Interviewer: What surface does the binder cover on this target, a DUF3263 domain-containing protein from Propionibacteriaceae?

The target sequence is: MSEALSFTGAVDLSERDAAILDFEDRWFTNAVPKEQAIMEHFSLSSARYYQHLNELIDTPEALGYKPLLVKRLRRMRSQRQAARSARRLHS

The starting design, an 81-residue minibinder, is: GDPELEIAIEFILDDLEIAIEKGGPDADDYAKLIIGWIKEMESTSEVVDAIAAALEILSEDDPKQRKRRDELEEYRREVLA

In silico complex, binder last:
Amino acid sequence: MSEALSFTGAVDLSERDAAILDFEDRWFTNAVPKEQAIMEHFSLSSARYYQHLNELIDTPEALGYKPLLVKRLRRMRSQRQAARSARRLHS
Amino acid sequence: GDPELEIAIEFILDDLEIAIEKGGPDADDYAKLIIGWIKEMESTSEVVDAIAAALEILSEDDPKQRKRRDELEEYRREVLA
Repeated sequence: MSEALSFTGAVDLSERDAAILDFEDRWFTNAVPKEQAIMEHFSLSSARYYQHLNELIDTPEALGYKPLLVKRLRRMRSQRQAARSARRLHS
Repeated sequence: GDPELEIAIEFILDDLEIAIEKGGPDADDYAKLIIGWIKEMESTSEVVDAIAAALEILSEDDPKQRKRRDELEEYRREVLA
């Protein structure tokens, strides 16, 4: 969706949420372990970070901001859920 | 509690798989993180599911990954004992 003409940063995505998505898109290029980088960048435990990320990737704002990343994260989540269901049926 | 850890483990499993695929140096760090989180979980069924998911990703042929597989299999036996 295009931003309205008169508005600076009329994107409905917070600065923190944009930074989280930017970080997800490039974390694997860092030498620092991801958990340490999350605490340094966001002051969040990994559990709280991922709980927030899980909610964030379901928003249309996140999809609009980084569609390839968000689609990949949603797909991986769905694949893991399907695999879990299959294991419980065969267990 | 367990719902937060279940969510985190699923994302970290994704990160582990990516790190292994790209040959990055961080794969063992993610495996260790996953193991630590599994040991904090209270639900036996969720522990077993998380271990199974990790074992699908970790290779028997890589020495560090095999070590982490052995740790997961040992913990599974303890939990199910």

Designer: It covers a mostly helical surface, with a hydrophobic patch around target W27 and Y50 and a positively charged stretch bearing R80, R84, R87 and R88. The structures and outcomes are all computed predictions about the interface, with nothing measured.

Interviewer: Take D49K and A53K in binder helix 3. D49 touches target R84 and forms a salt bridge with R88, while A53 grazes target R87. Might this variant bind more poorly?

Designer: Yes, poorer binding is expected, so the start stays. No reliable bound arrangement emerges, but lysines facing arginines plausibly bring repulsion.

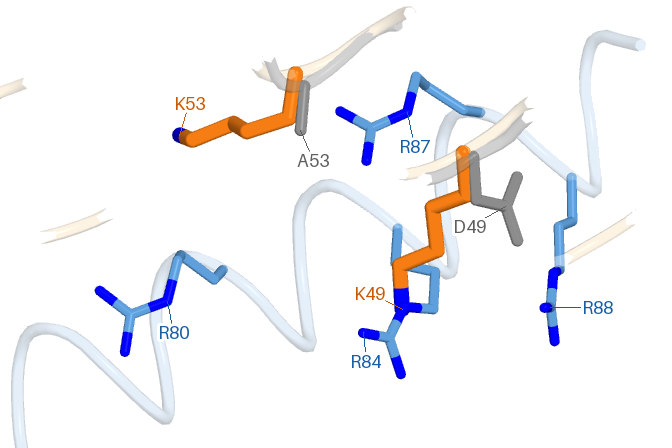
D49K and A53K overlaid on the earlier pose near target R84, R87 and R88, with old side chains gray, new ones orange and target residues blue. The close-ups each come from a single predicted structure, whose polar contacts are dashed; some don't hold up in repeat predictions, and the text doesn't count them.

Interviewer: In helix 1, L13 rests against target R80 and D14 against target M76. Is L13P with D14T deleterious?

Designer: Yes, severely so in the prediction, and the binder's placement becomes uncertain. Proline probably disrupts the helix, though its effect cannot be separated from threonine's.

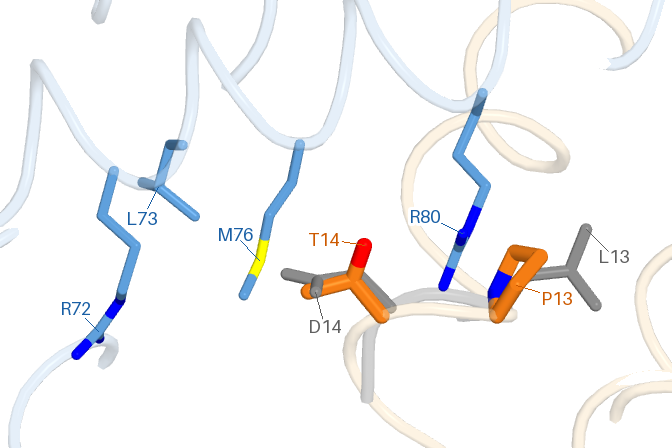
L13P and D14T near target M76 and R80.

Interviewer: F11, in helix 1, lies against target Y50, L53, N54 and I57. Which binds more tightly, the F11Q variant or the start?

Designer: The start, by a wide predicted margin. The variant has no dependable docking position; polar glutamine is presumably a poor substitute for a ring on this largely hydrophobic patch.

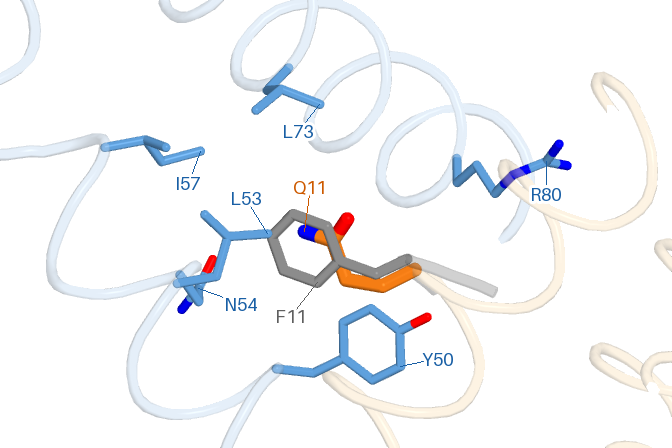
F11Q near target Y50, L53, N54 and I57.

Interviewer: Y30, in helix 2, touches target W27 and K34. True or false: the Y30F variant and the start bind about equally?

Designer: False; predicted binding is far better, making this the best design so far. F30 keeps both contacts, and binder I18 now reaches target F28. Removing the hydroxyl may spare the cost of burying a polar group.

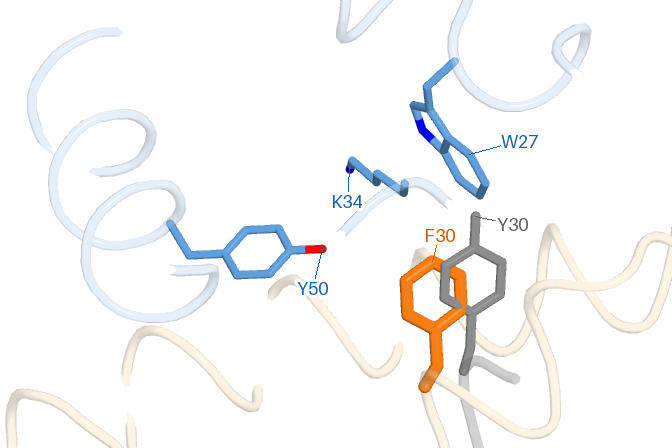
Y30F near target W27, K34 and Y50.

Interviewer: L13 meets target R80, and D49 lies against target R84 and pairs with R88. Would adding L13D and D49Y weaken binding?

Designer: Yes, the variant should bind far less well, and its position is unresolved. Losing leucine's packing and aspartate's charge could both contribute.

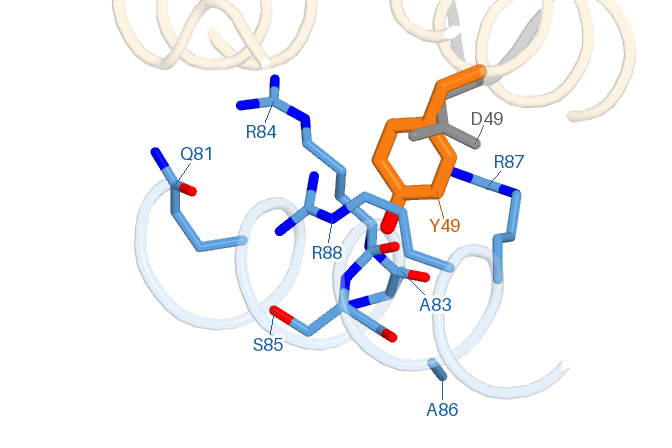
D49Y overlaid on the earlier pose near target R84, R87 and R88.

Interviewer: F11I changes the ring on the target's Y50 patch, and D49P changes that same partner of target R88. Together, are they better, worse or the same?

Designer: Far worse, as modelled. I11 misses target I57, and P49 touches target R84 but forms no salt bridge. Binder E46 also loses its bridge to target R88. Reduced packing and a proline-strained helix are both plausible causes.

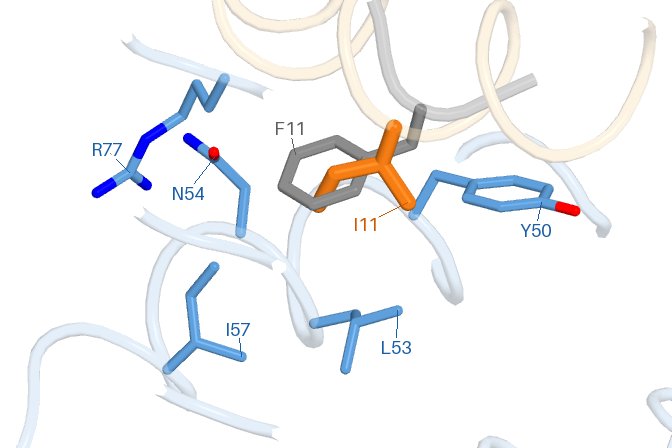
F11I near target Y50, L53, N54 and I57.

Interviewer: D14 touches target M76 and forms a salt bridge with R80, while L33, in helix 2, skims target E35 and S46. Might D14N with L33E bind more poorly?

Designer: No; it should bind better, and both edits carry forward. N14 keeps target M76 and hydrogen-bonds to R80. E33 hydrogen-bonds to target S46, which may offset sitting beside the like-charged target E35. Neither edit can take sole credit.

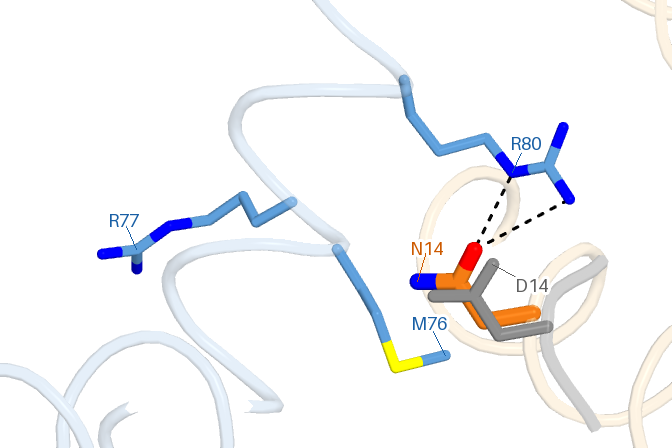
D14N near target M76, R77 and R80.

Interviewer: I12, in helix 1, contacts target Y50, and E46, in helix 3, pairs with target R88. Is I12A with E46D deleterious?

Designer: No, it is predicted to be advantageous, so both are kept. The shorter side chains retain their partners, and binder E6 gains a salt bridge to target R84, although F11 loses target I57. Less bulk may let the binder settle more comfortably.

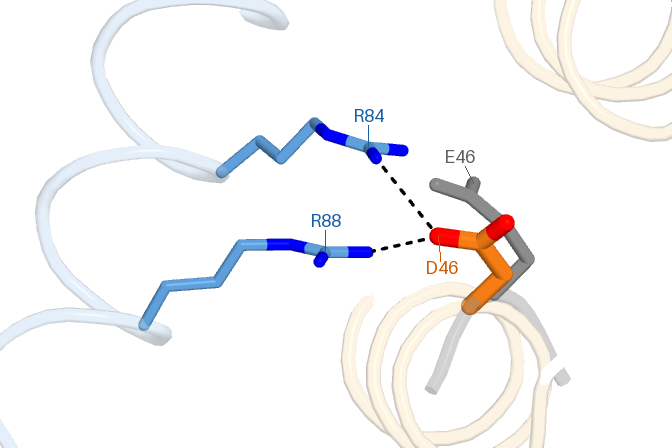
E46D near target R84 and R88.

Interviewer: Consider N14D with E21D. N14 contacts target M76 and R80, while E21, also in helix 1, has no lasting partner. Which binds more tightly, this variant or the best design so far?

Designer: Neither; the predictions look equivalent, and the edits are not kept. D14 touches both target residues and forms a salt bridge with R80, while D21 stays unengaged. That bridge may roughly replace asparagine's hydrogen bond.

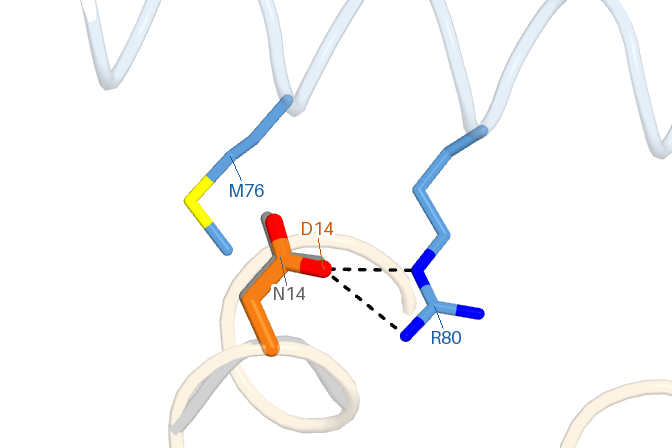
N14D near target M76 and R80.

Interviewer: N14L replaces that hydrogen-bonding side chain, and A52V alters a helix 3 residue that brushes target R87. True or false: together they leave binding about equal?

Designer: False; computed binding is worse. L14 lies against target M76 and R80, and V52 against target R87, but the added packing apparently cannot repay the lost hydrogen bond.

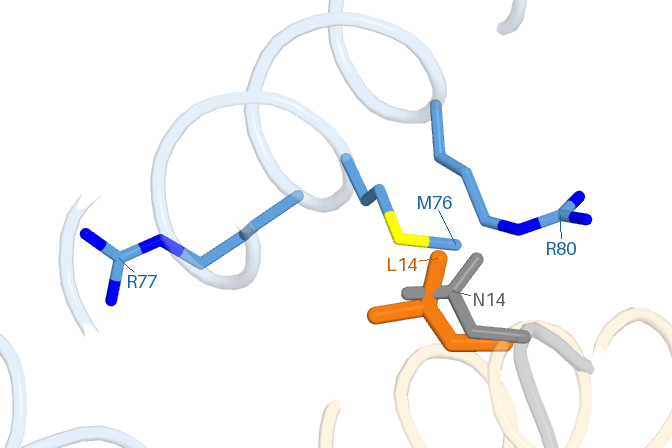
N14L near target M76, R77 and R80.

Interviewer: F11 now touches target Y50, L53 and N54, and F30 touches target W27 and K34. Would F11S with F30V bind less well?

Designer: Yes, far less well by prediction. S11 reaches only target Y50, V30 has no consistent contact, and binder A8 and A12 both leave Y50. The small replacements probably cannot fill the space the rings occupy.

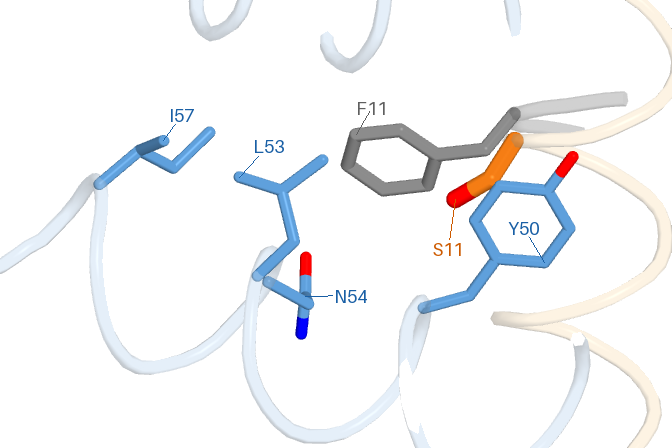
F11S near target Y50, L53, N54 and I57.

Interviewer: Is N14L alone, at the contact with target M76 and R80, better, worse or the same as the best design so far?

Designer: Far worse in the prediction. Leucine again touches both without the hydrogen bond, and binder A8 loses target Y50, even as I18 and P25 gain target F28. Target R80 seems to want a polar partner here. The comparison also suggests that A52V softens the damage when it accompanies N14L.

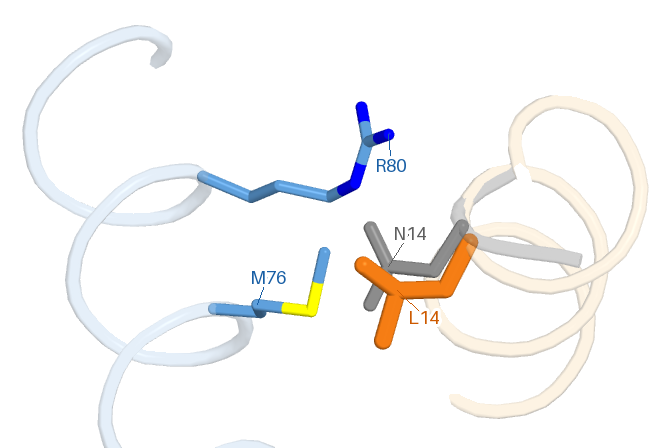
N14L near target M76 and R80.

Interviewer: A8, in helix 1, sits against target A47 and Y50, and loop residue P25 grazes target A31. Might A8F with P25K bind more poorly?

Designer: Yes, much poorer binding is expected. F8 meets target S46 and Y50, while K25 finds no stable partner. Binder E6, I7 and A12 lose contact with target R84, Q51 and Y50 respectively, so the ring may be wedging helix 1 away.

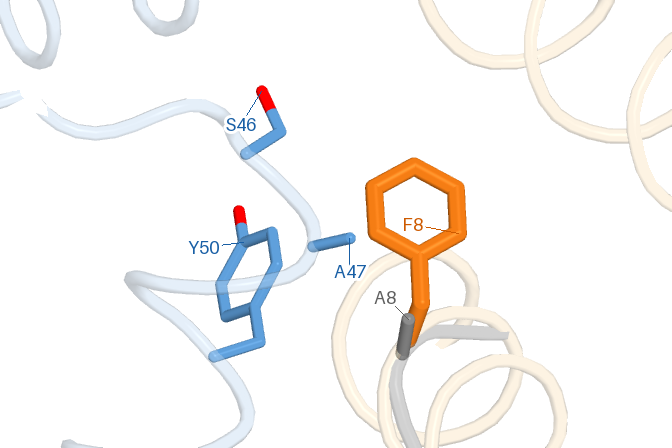
A8F near target S46, A47 and Y50.

Interviewer: N14 hydrogen-bonds to target R80, and A53 only just reaches target R87. Is N14Q with A53W deleterious?

Designer: Yes, strongly so as modelled. Q14 keeps target M76 but loses the hydrogen bond. W53 leans on target R80, and binder E17 loses its salt bridge to that arginine. Either edit could be disturbing the polar contacts around it.

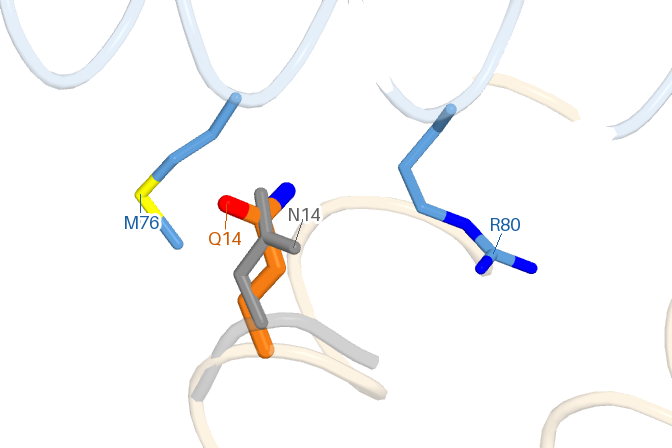
N14Q near target M76 and R80.

Interviewer: E10, in helix 1, touches target R80, and E56, in helix 3, pairs with target R87. Which binds more tightly, E10K with E56L or the best design so far?

Designer: The best design so far, by a large computed margin. The variant cannot be placed reliably. Reversing one negative charge and removing another probably undermines attraction to the arginines.

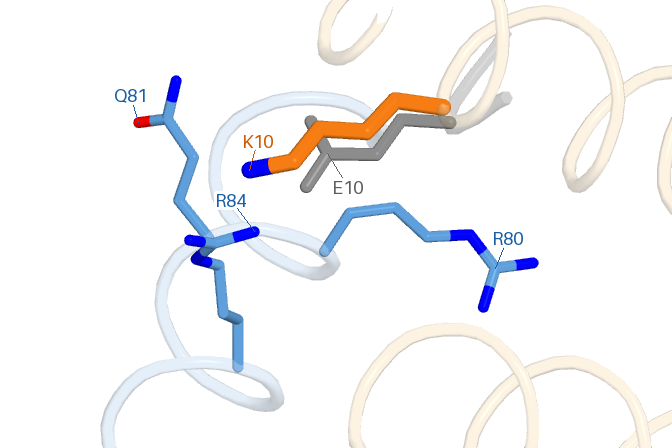
E10K overlaid on the earlier pose near target R80, Q81 and R84.

Interviewer: F11 covers target Y50, L53 and N54, and I18, further along helix 1, touches target W27. True or false: F11I with I18T leaves binding about equal?

Designer: False; it is expected to be far worse. I11 loses target L53, while T18 still touches target W27. Isoleucine may lack the ring's reach, and threonine offers less hydrophobic surface, so both could matter.

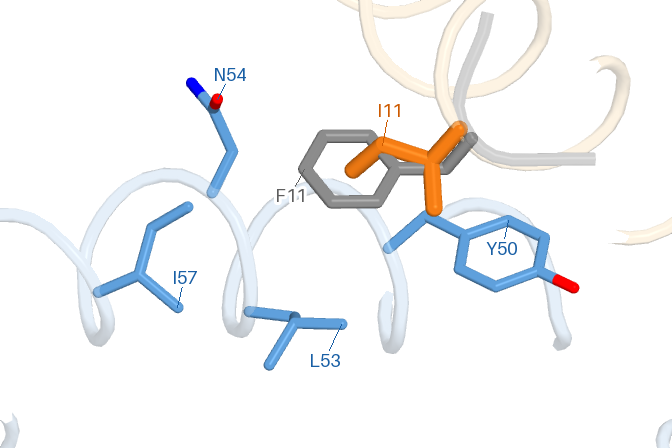
F11I near target Y50, L53, N54 and I57.

Interviewer: E10 rests on target R80, while D26, in helix 2, touches target P33 and hydrogen-bonds to the backbone of target K34. Would E10D with D26Q bind less well?

Designer: No, it is predicted to bind better, and both edits are kept. D10 retains target R80 and adds a salt bridge to R84. Q26 hydrogen-bonds to the target backbone at W27, N30 and V32, and binder P25 and D29 gain target A31 and P33 respectively. The shorter acid may fit better between the arginines, while glutamine can donate hydrogen bonds that aspartate cannot. Either could drive the gain.

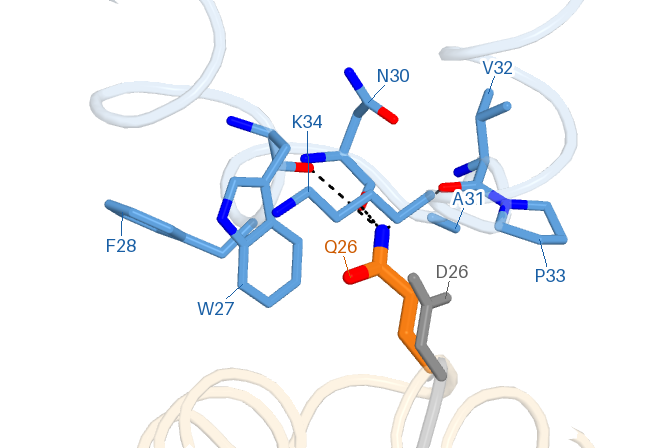
D26Q near target W27, N30, V32, P33 and K34.

Interviewer: A12 touches target Y50. Is the A12F variant better, worse or the same as the best design so far?

Designer: Far worse, by prediction. F12 reaches target S46 as well as Y50, but binder A8 loses target A47 and Y50, and E6 loses its salt bridge to target R84. The ring probably props the helix away, consistent with alanine's good showing in place of isoleucine.

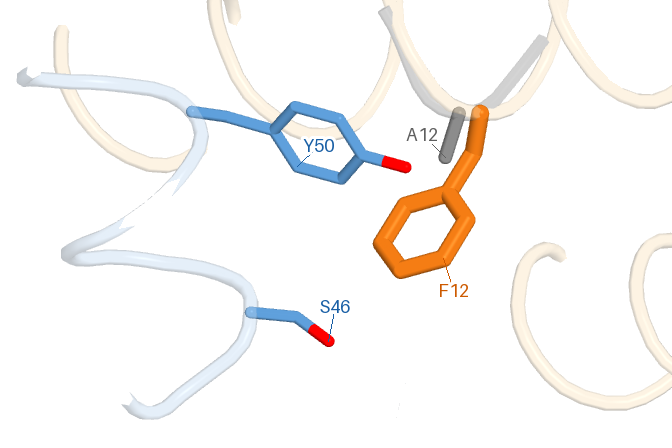
A12F near target S46 and Y50.

Interviewer: Which design comes out best overall?

Designer: The one carrying E10D, I12A, D14N, D26Q, Y30F, L33E and E46D. It is predicted to bind far better than the start, with a confidently modelled interface.

Its sequence is: GDPELEIAIDFALNDLEIAIEKGGPQADDFAKEIIGWIKEMESTSDVVDAIAAALEILSEDDPKQRKRRDELEEYRREVLA

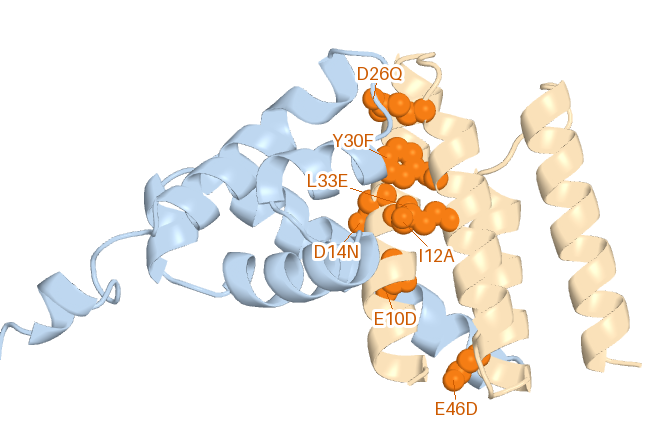
The whole final complex, with the target pale blue, the binder pale orange and side chains that differ from the start as orange spheres.

Interviewer: What does this target want from a binder?

Designer: The predictions favor phenylalanine at binder position 11, against target Y50, L53, N54 and I57, and at position 30, against target W27 and K34. Y30F is the only improvement on a best design traceable to a single edit. Small side chains suit binder positions 8 and 12, where bulky rings appear to displace neighboring contacts.

Around that core, the predictions favor asparagine or aspartate at binder position 14, facing target R80, and acids at 6, 10, 17, 46, 49 and 56 along the target's arginines. Binder Q26 and E33 supply hydrogen bonds, though each arrives with a companion edit. The predictions argue against lysines facing those arginines, prolines within the contacting helices, leucine at position 14, and smaller side chains in place of the core phenylalanines.